# Binder design review: lysozyme inhibitor LprI-like domain

The target was a lysozyme inhibitor LprI-like N-terminal domain-containing protein from Pseudomonadaceae.

Target sequence: MKHPLLTIALMTAIAPFAVARNDSPAYSQCMQTAQSTLDMNNCNGAEIERQDARLNSAYKKAIAALEPAQQTQLRDAQRLWIKYRDANCKLYFSLTGGTIDQLNGAGCVLDMTKARADELLKLSEPA

Starting minibinder: DDDDESSSEALEEFLDALADLIEIFFRAAEDDDDGELSSSSLEMLLPMISMKIRDYLLYYRDD

Backbone model:
């Protein structure tokens, strides 16, 4: 019997760091059943749609909580952030020339979009 | 006193970003399938196009 006990121990040692990550349950479940790059890209595409929707909703809530001058500042910051995300992730989309690039590029987009949505939600929180 | 320069810049930036995105995926396809995107690439390209459209509508237009 191959040793699930050793695997469990390694997963336990890593689990504290993984728990700090902000994964959607649907994305995690999709990736657990993925068997190919096609499957993984389907999971990533669906999660990009979900996290982009969450980001845009967070932005709208943050704007509603701000005064007009701060709304201008947030919109300017958001435009710069979009350019930064695109430039940063573009590197990963072409880094090796292989199929891993689409996965790493998608991961870059997902991670940055999740983090930005979290930042924008904090702007809507009471002090 | 409509100043359309800002709107024209935003549209041009959007079209440039869209062209860059399309080039990334079609460049990867050229060596494998002579100008045809794989199903795997389409699964990524379409949601990213949709995201760029939403980016433009929400953040770069004044309506």
């Amino acid at each position: 019997m191959k040793h699930p006990l050793l695997t469990i121990a390694l997963m336990t040692a890593i689990a504290p760091f993984a728990v700090a990550r902000n994964d959607s349950p649907a994305y995690s479940q999709c990736m657990q059943t993925a068997q190919s790059t096609l499957d993984m890209n389907n999971c990533n595409g669906a999660e990009i749609e979900r996290q982009d929707a969450r980001l845009n909703s967070a932005y709208k809530k943050a704007i509603a909580a701000l005064e007009p001058a701060q709304q201008t500042q947030l919109r300017d910051a958001q435009r710069l952030w979009i350019k930064y995300r695109d430039a940063n992730c573009k590197l990963y989309f072409s880094l090796t020339g292989g199929t891993i690039d689409q996965l790493n590029g998608a991961g870059c987009v997902l991670d940055m979009t999740k983090a930005r949505a979290d930042e924008l939600l904090k702007l809507s929180e009471p002090a | 006193d409509d100043d359309d320069e800002s709107s024209s810049e935003a549209l041009e930036e959007f079209l440039d970003a869209l062209a860059d995105l399309i080039e990334i995926f079609f460049r990867a396809a050229e060596d494998d399938d002579d100008g045809e995107l794989s199903s795997s690439s389409l699964e990524m390209l379409l949601p990213m196009i949709s995201m760029k459209i939403r980016d433009y509508l929400l953040y770069y237009r004044d309506d």

Nothing was measured in a lab: all structures and outcomes were computational predictions.

## The C-terminal half of helix 2

Round 1 made the binder replacements M51S/Y59H. M51 had rested against target D52, R85 and V109, while binder Y59 lay among target N56, Y59, Q78 and I82, hydrogen bonding to N56 and, through its backbone, R79. The pair was predicted to be very harmful. The binder could no longer be placed reliably, perhaps because two anchors had shrunk at once.

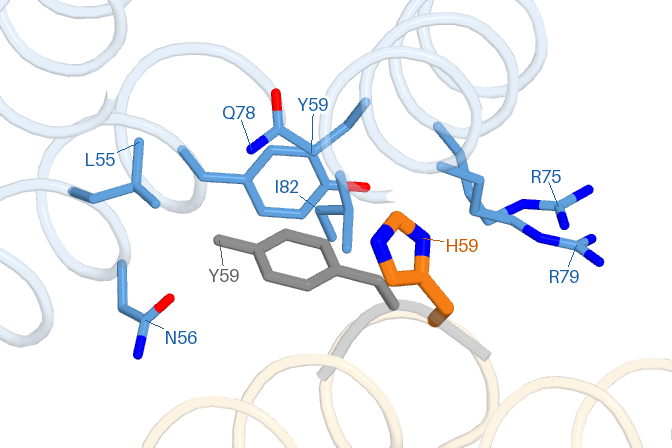
Y59H beside target N56, Y59, Q78 and I82, with the old side chain gray, the new one orange and target residues blue. Each close-up shows one of several predicted models, with close polar atoms joined by dashes; some don't hold up in repeat predictions, and the text doesn't count them.

Round 2 tried L58E/Y60D on the starting design, where L58 touched target N56 and Y60 both packed against and hydrogen bonded to target R79. These replacements were expected to hurt and were dropped. E58 and D60 formed salt bridges with target K60 and R79, respectively, which may have been poor compensation for lost hydrophobic surface.

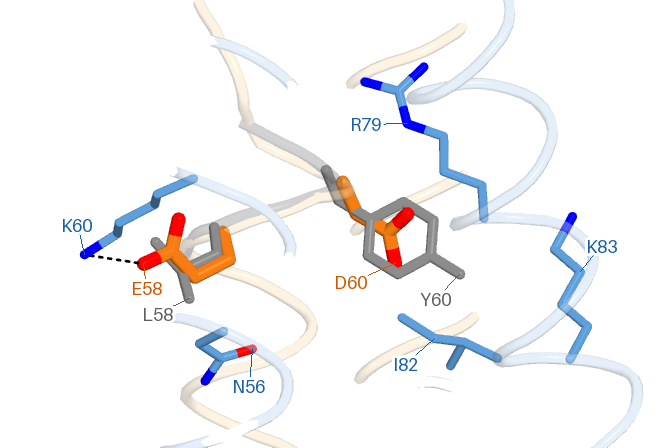
L58E/Y60D with target N56, K60 and R79.

## The patch around target F93

Round 3 introduced M44L in helix 2, where methionine had contacted target N41, N44 and A106. Predicted to be helpful, it became the current lead. Leucine kept N41 and A106 and reached target F93 and Q102, while binder E43 gained a hydrogen bond to target N42. The branched, less flexible side chain probably fitted this patch better.

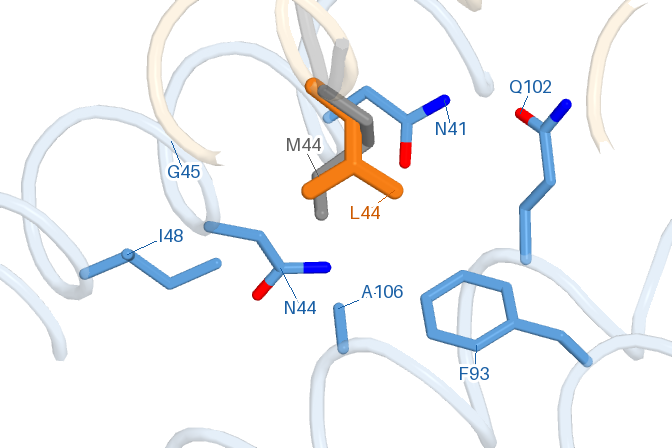
M44L among target N41, N44, F93, Q102 and A106.

In round 4, F25A removed a helix 1 ring that lay against target F93 and Q102. This was expected to hurt badly and was rejected. Alanine only grazed Q102, and binder I24 and L44 lost their packing on target K90 and Q102, respectively. The ring seemed to support both helices at the interface.

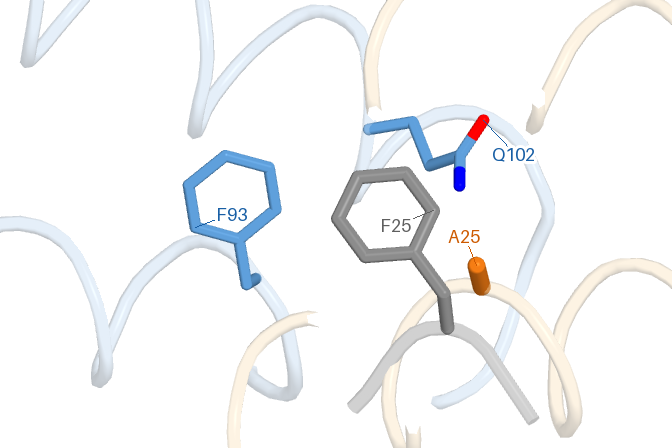
F25A with target F93 and Q102.

## The interface rim

Round 5 tested S50G at a helix 2 serine that just brushed target E49. The replacement was predicted to be harmless but was not adopted. Glycine made no lasting contact, suggesting that the serine had contributed little.

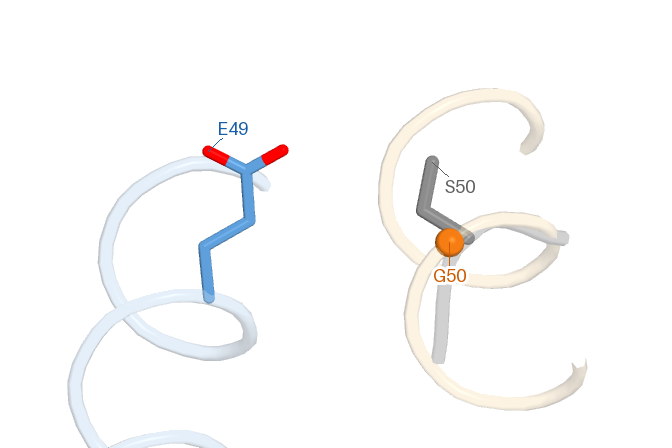
S50G near target E49.

Round 6 combined D3E/A10G/D31K, in the N-terminal loop and helix 1, where none of the old residues steadily touched the target. The set was expected to help, and all three entered the current lead. Only K31 reached the target, lightly meeting G97. Reversing a charge in an acidic stretch of the binder may have mattered, but no replacement was tested alone.

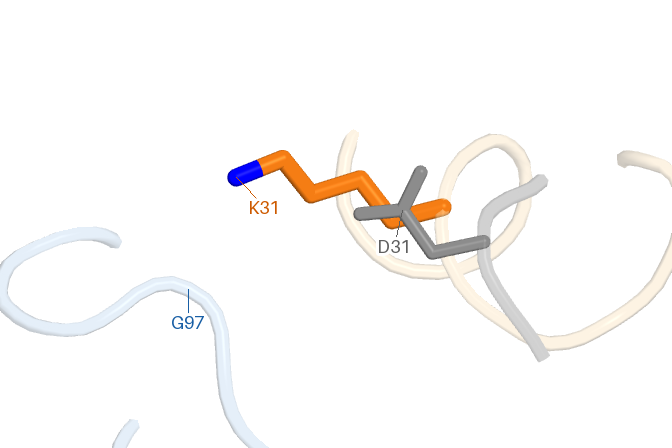
D31K near target G97.

## Across from target R79 to K90, and accompanying sites

Round 7 paired D20A/Y60R. In the current lead, D20 on helix 1 only skimmed target K90, while Y60 packed against target R79 and hydrogen bonded to its backbone. The pair was predicted to be very harmful and was discarded. A20 still skimmed K90, but R60 had no stable partner. Repulsion between arginines was a plausible cause, though D20A could have contributed.

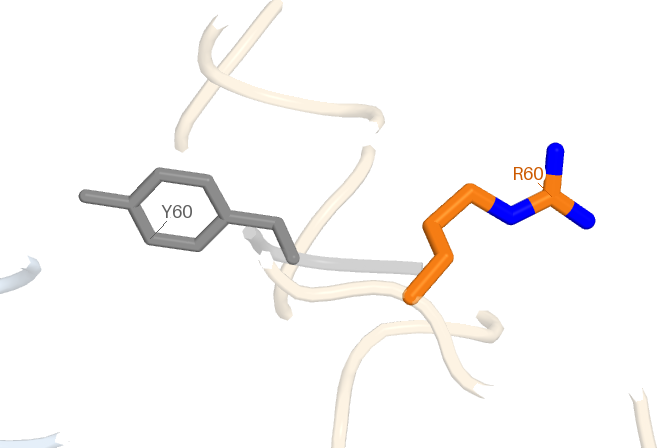
Y60R, with the old binder laid onto the new pose.

Round 8 made A17F/E43S/P47A. A17 on helix 1 had grazed target D86; on helix 2, E43 had contacted target L38, N41 and N42, and P47 target G45 and E49. Together they were predicted to be harmless, and the current lead stayed. F17 packed against target D86 and K90, A47 kept proline's partners, and S43 only brushed N42. Added packing along helix 1 may have offset hydrogen bonds lost at binder positions 40, 43 and 60.

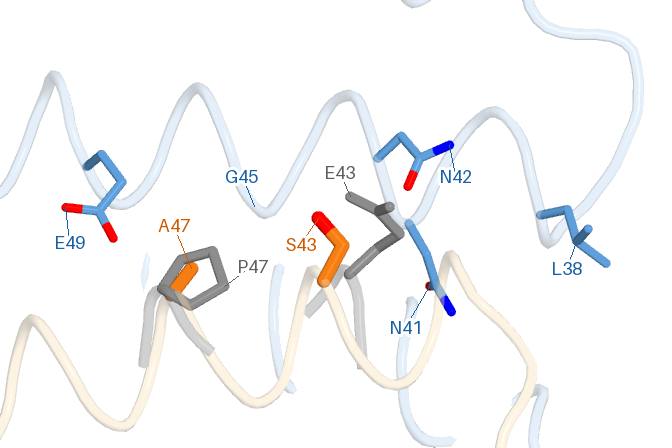
E43S/P47A with target L38, N41, N42, G45 and E49.

Round 9 isolated A17F, enlarging the alanine beside target D86. Alone, it was expected to hurt severely and was not kept. F17 leaned on D86 and binder E9 gained a salt bridge to target K83, but binder I24 lost target K90. The ring may have shifted helix 1, at a cost that depended on the surrounding sequence.

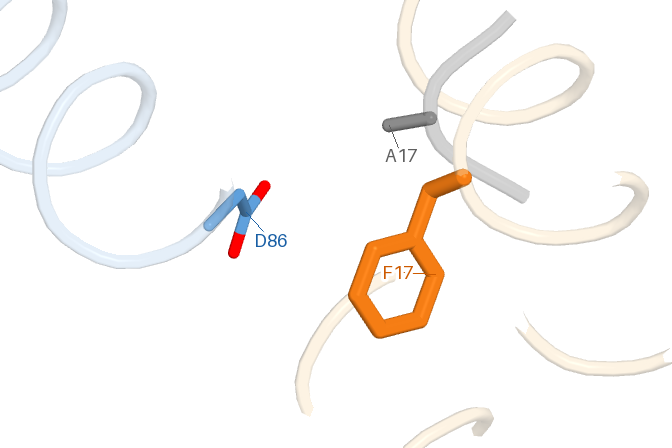
A17F beside target D86.

Round 10 tried A17F/F26K/M48V. A17 bordered target D86, F26 on helix 1 had no regular contact, and M48 on helix 2 rested on target F93. Predicted to be harmful, the set was dropped. F17 again met D86, K26 stayed free, and V48 left F93 to graze target I48. Binder L21 and I24 picked up target F93 and S94, possibly explaining the smaller penalty than with A17F alone.

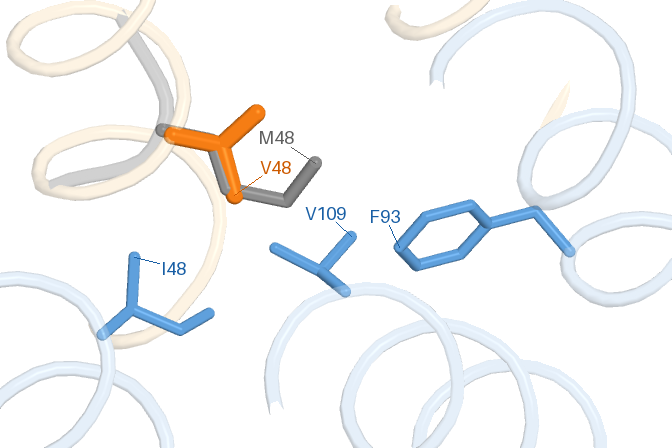
M48V with target I48, F93 and V109.

Round 11 placed E13D/A17F/R27K in helix 1, where E13 had a salt bridge to target K83, A17 lay near target D86, and R27 lacked a steady partner. The combination was expected to hurt and was set aside. D13 kept the bridge but sat close to D86, which F17 also touched; K27 remained free. Repulsion between the acids may have contributed, as may binder I24 losing target K90.

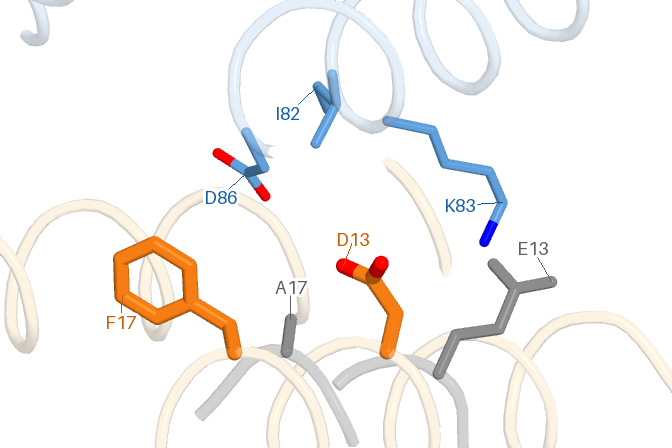
E13D/A17F with target I82, K83 and D86.

## The edge near target N56 and the loop between the helices

Round 12 combined A17F/L58V/D63P. A17 had brushed target D86, L58 had packed against target N56, and terminal D63 had no persistent contact. The set was predicted to be very harmful and was rejected. Neither F17 nor P63 held a contact, and V58 scarcely reached N56. Round 9 made A17F a suspect, without settling its share here.

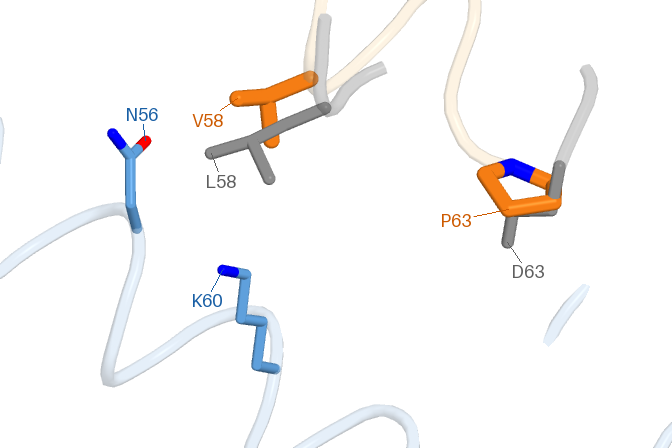
L58V/D63P with target N56 and K60.

Round 13 took L58V alone, shortening the leucine on target N56. It was predicted to be harmless and left the current lead unchanged. Valine settled against target Y59 instead, apparently trading one modest contact for another.

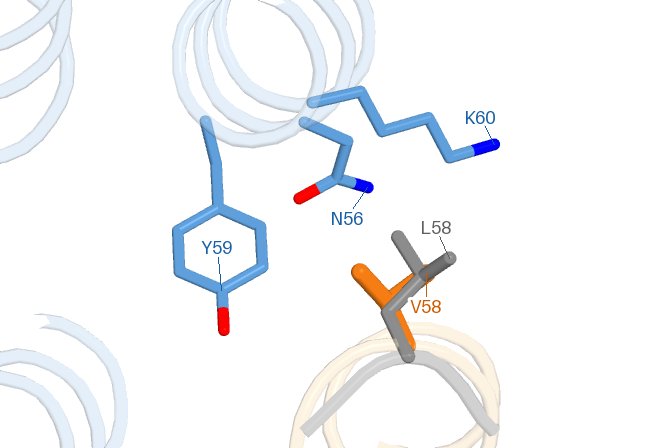
L58V with target N56, Y59 and K60.

In round 14, D33E lengthened a binder loop residue with no steady target contact. Expected neither to help nor to hurt, it was not retained. E33 also stayed clear of the target, so keeping the charge probably changed little.

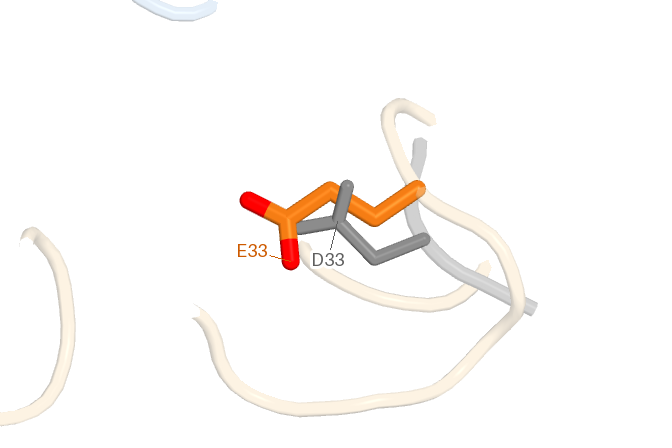
D33E in the binder.

Round 15 made D32E at the end of helix 1, where aspartate lightly touched target T99. The replacement was predicted to be harmless and was not adopted. Glutamate hydrogen bonded to the T99 backbone, a gain perhaps cancelled by the cost of ordering a longer side chain.

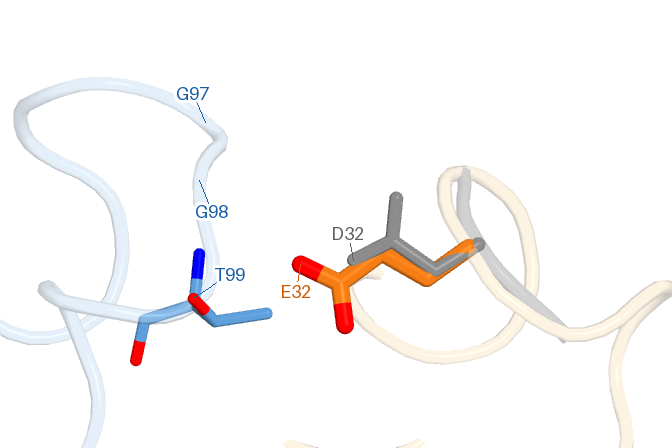
D32E with target G97, G98 and T99.

Round 16 tested L58I at the leucine facing target N56. It was expected to make little difference, and leucine stayed. Isoleucine contacted both target N56 and Y59, suggesting, with round 13, that this site accepted several aliphatic shapes.

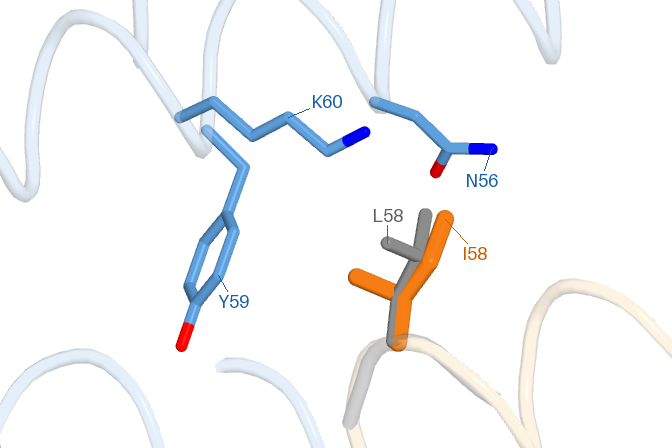
L58I with target N56, Y59 and K60.

## The middle and start of helix 2

Round 17 introduced K52H/D55Q. K52 had formed a salt bridge with target D86 and D55 with target R85, but each also sat near a like charge, target R85 and D52, respectively. The pair was predicted to be harmless but was not carried forward. H52 hydrogen bonded to D86, and Q55 to D52 and R85, while keeping the packing on target I82. Relief from repulsion may have balanced the lost bridges.

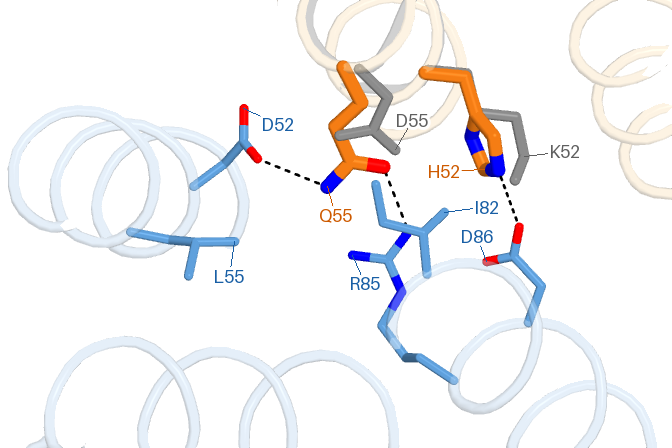
K52H/D55Q with target D52, I82, R85 and D86.

Round 18 paired S39P/M48V, where S39 had grazed target L38 and M48 had rested on target F93. This was expected to help and became the current lead. P39 still grazed L38, and V48 only brushed target I48. Elsewhere, binder A28 gained packing on target G98 and T99, and binder K31 hydrogen bonded to the backbone of target T96. Proline may have steadied the start of helix 2, or valine let helix 1 settle closer; neither was tested alone.

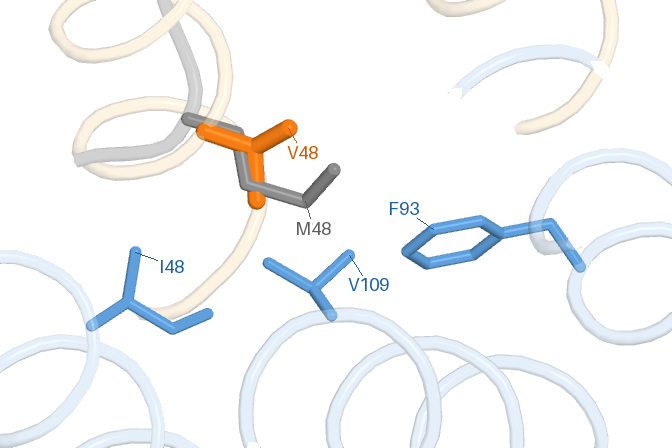
M48V with target I48, F93 and V109.

## Helix 1 and the binder's loops

Round 19 made A17F/D33E/D63P. A17 and D33 lightly touched target D86 and T99, respectively, while D63 had no steady partner. The set was predicted to be harmless and was not kept. F17 packed against D86, E33 against T99, and P63 stayed free. New contacts with target R79 and K83 near the binder's N-terminus may have balanced hydrogen bonds lost by binder S40 and Y60.

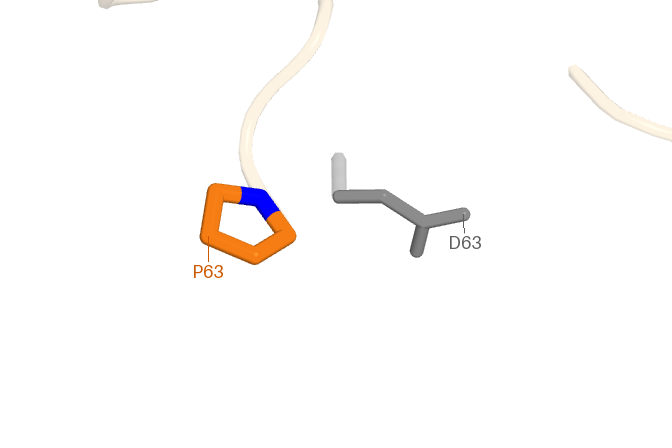
D63P in the binder.

## The whole interface

The best design came from round 18. It carried D3E/A10G/D31K/S39P/M44L/M48V and was predicted to be far better than the start, with a confidently modelled interface.

Final sequence: DDEDESSSEGLEEFLDALADLIEIFFRAAEKDDDGELSPSSLELLLPVISMKIRDYLLYYRDD

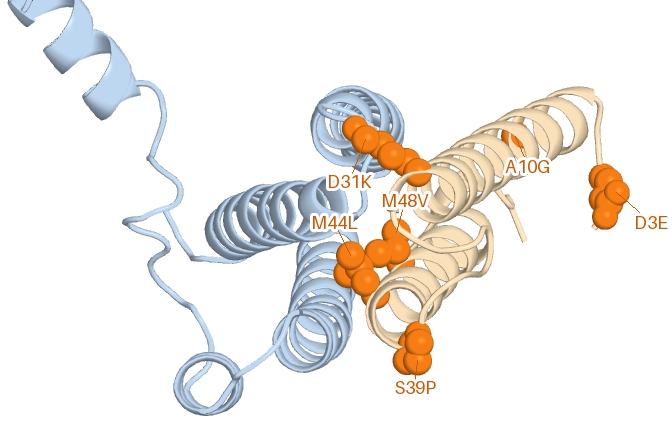
The final complex, with the target pale blue, the binder pale orange and side chains that differ from the start as orange spheres.

The predictions favored a hydrophobic cluster around target F93, Q102 and A106. The clearest evidence supported a ring at binder position 25 and leucine at 44, with L21 and I24 packing alongside. Binder A28, K31 and D32 engaged the target's T96 to T99 loop in the best design.

Along helix 2, the predictions favored keeping the large side chains M51, Y59 and Y60, although these were changed only in pairs. Position 58 accepted leucine, valine or isoleucine, and positions 52 and 55 tolerated either salt bridges or neutral hydrogen bonds.

The predictions argued against shrinking F25, shrinking M51 and Y59 together, and combinations that put either charge at position 60. Phenylalanine at 17 was very harmful alone and at best neutral in combination, even when it added contacts.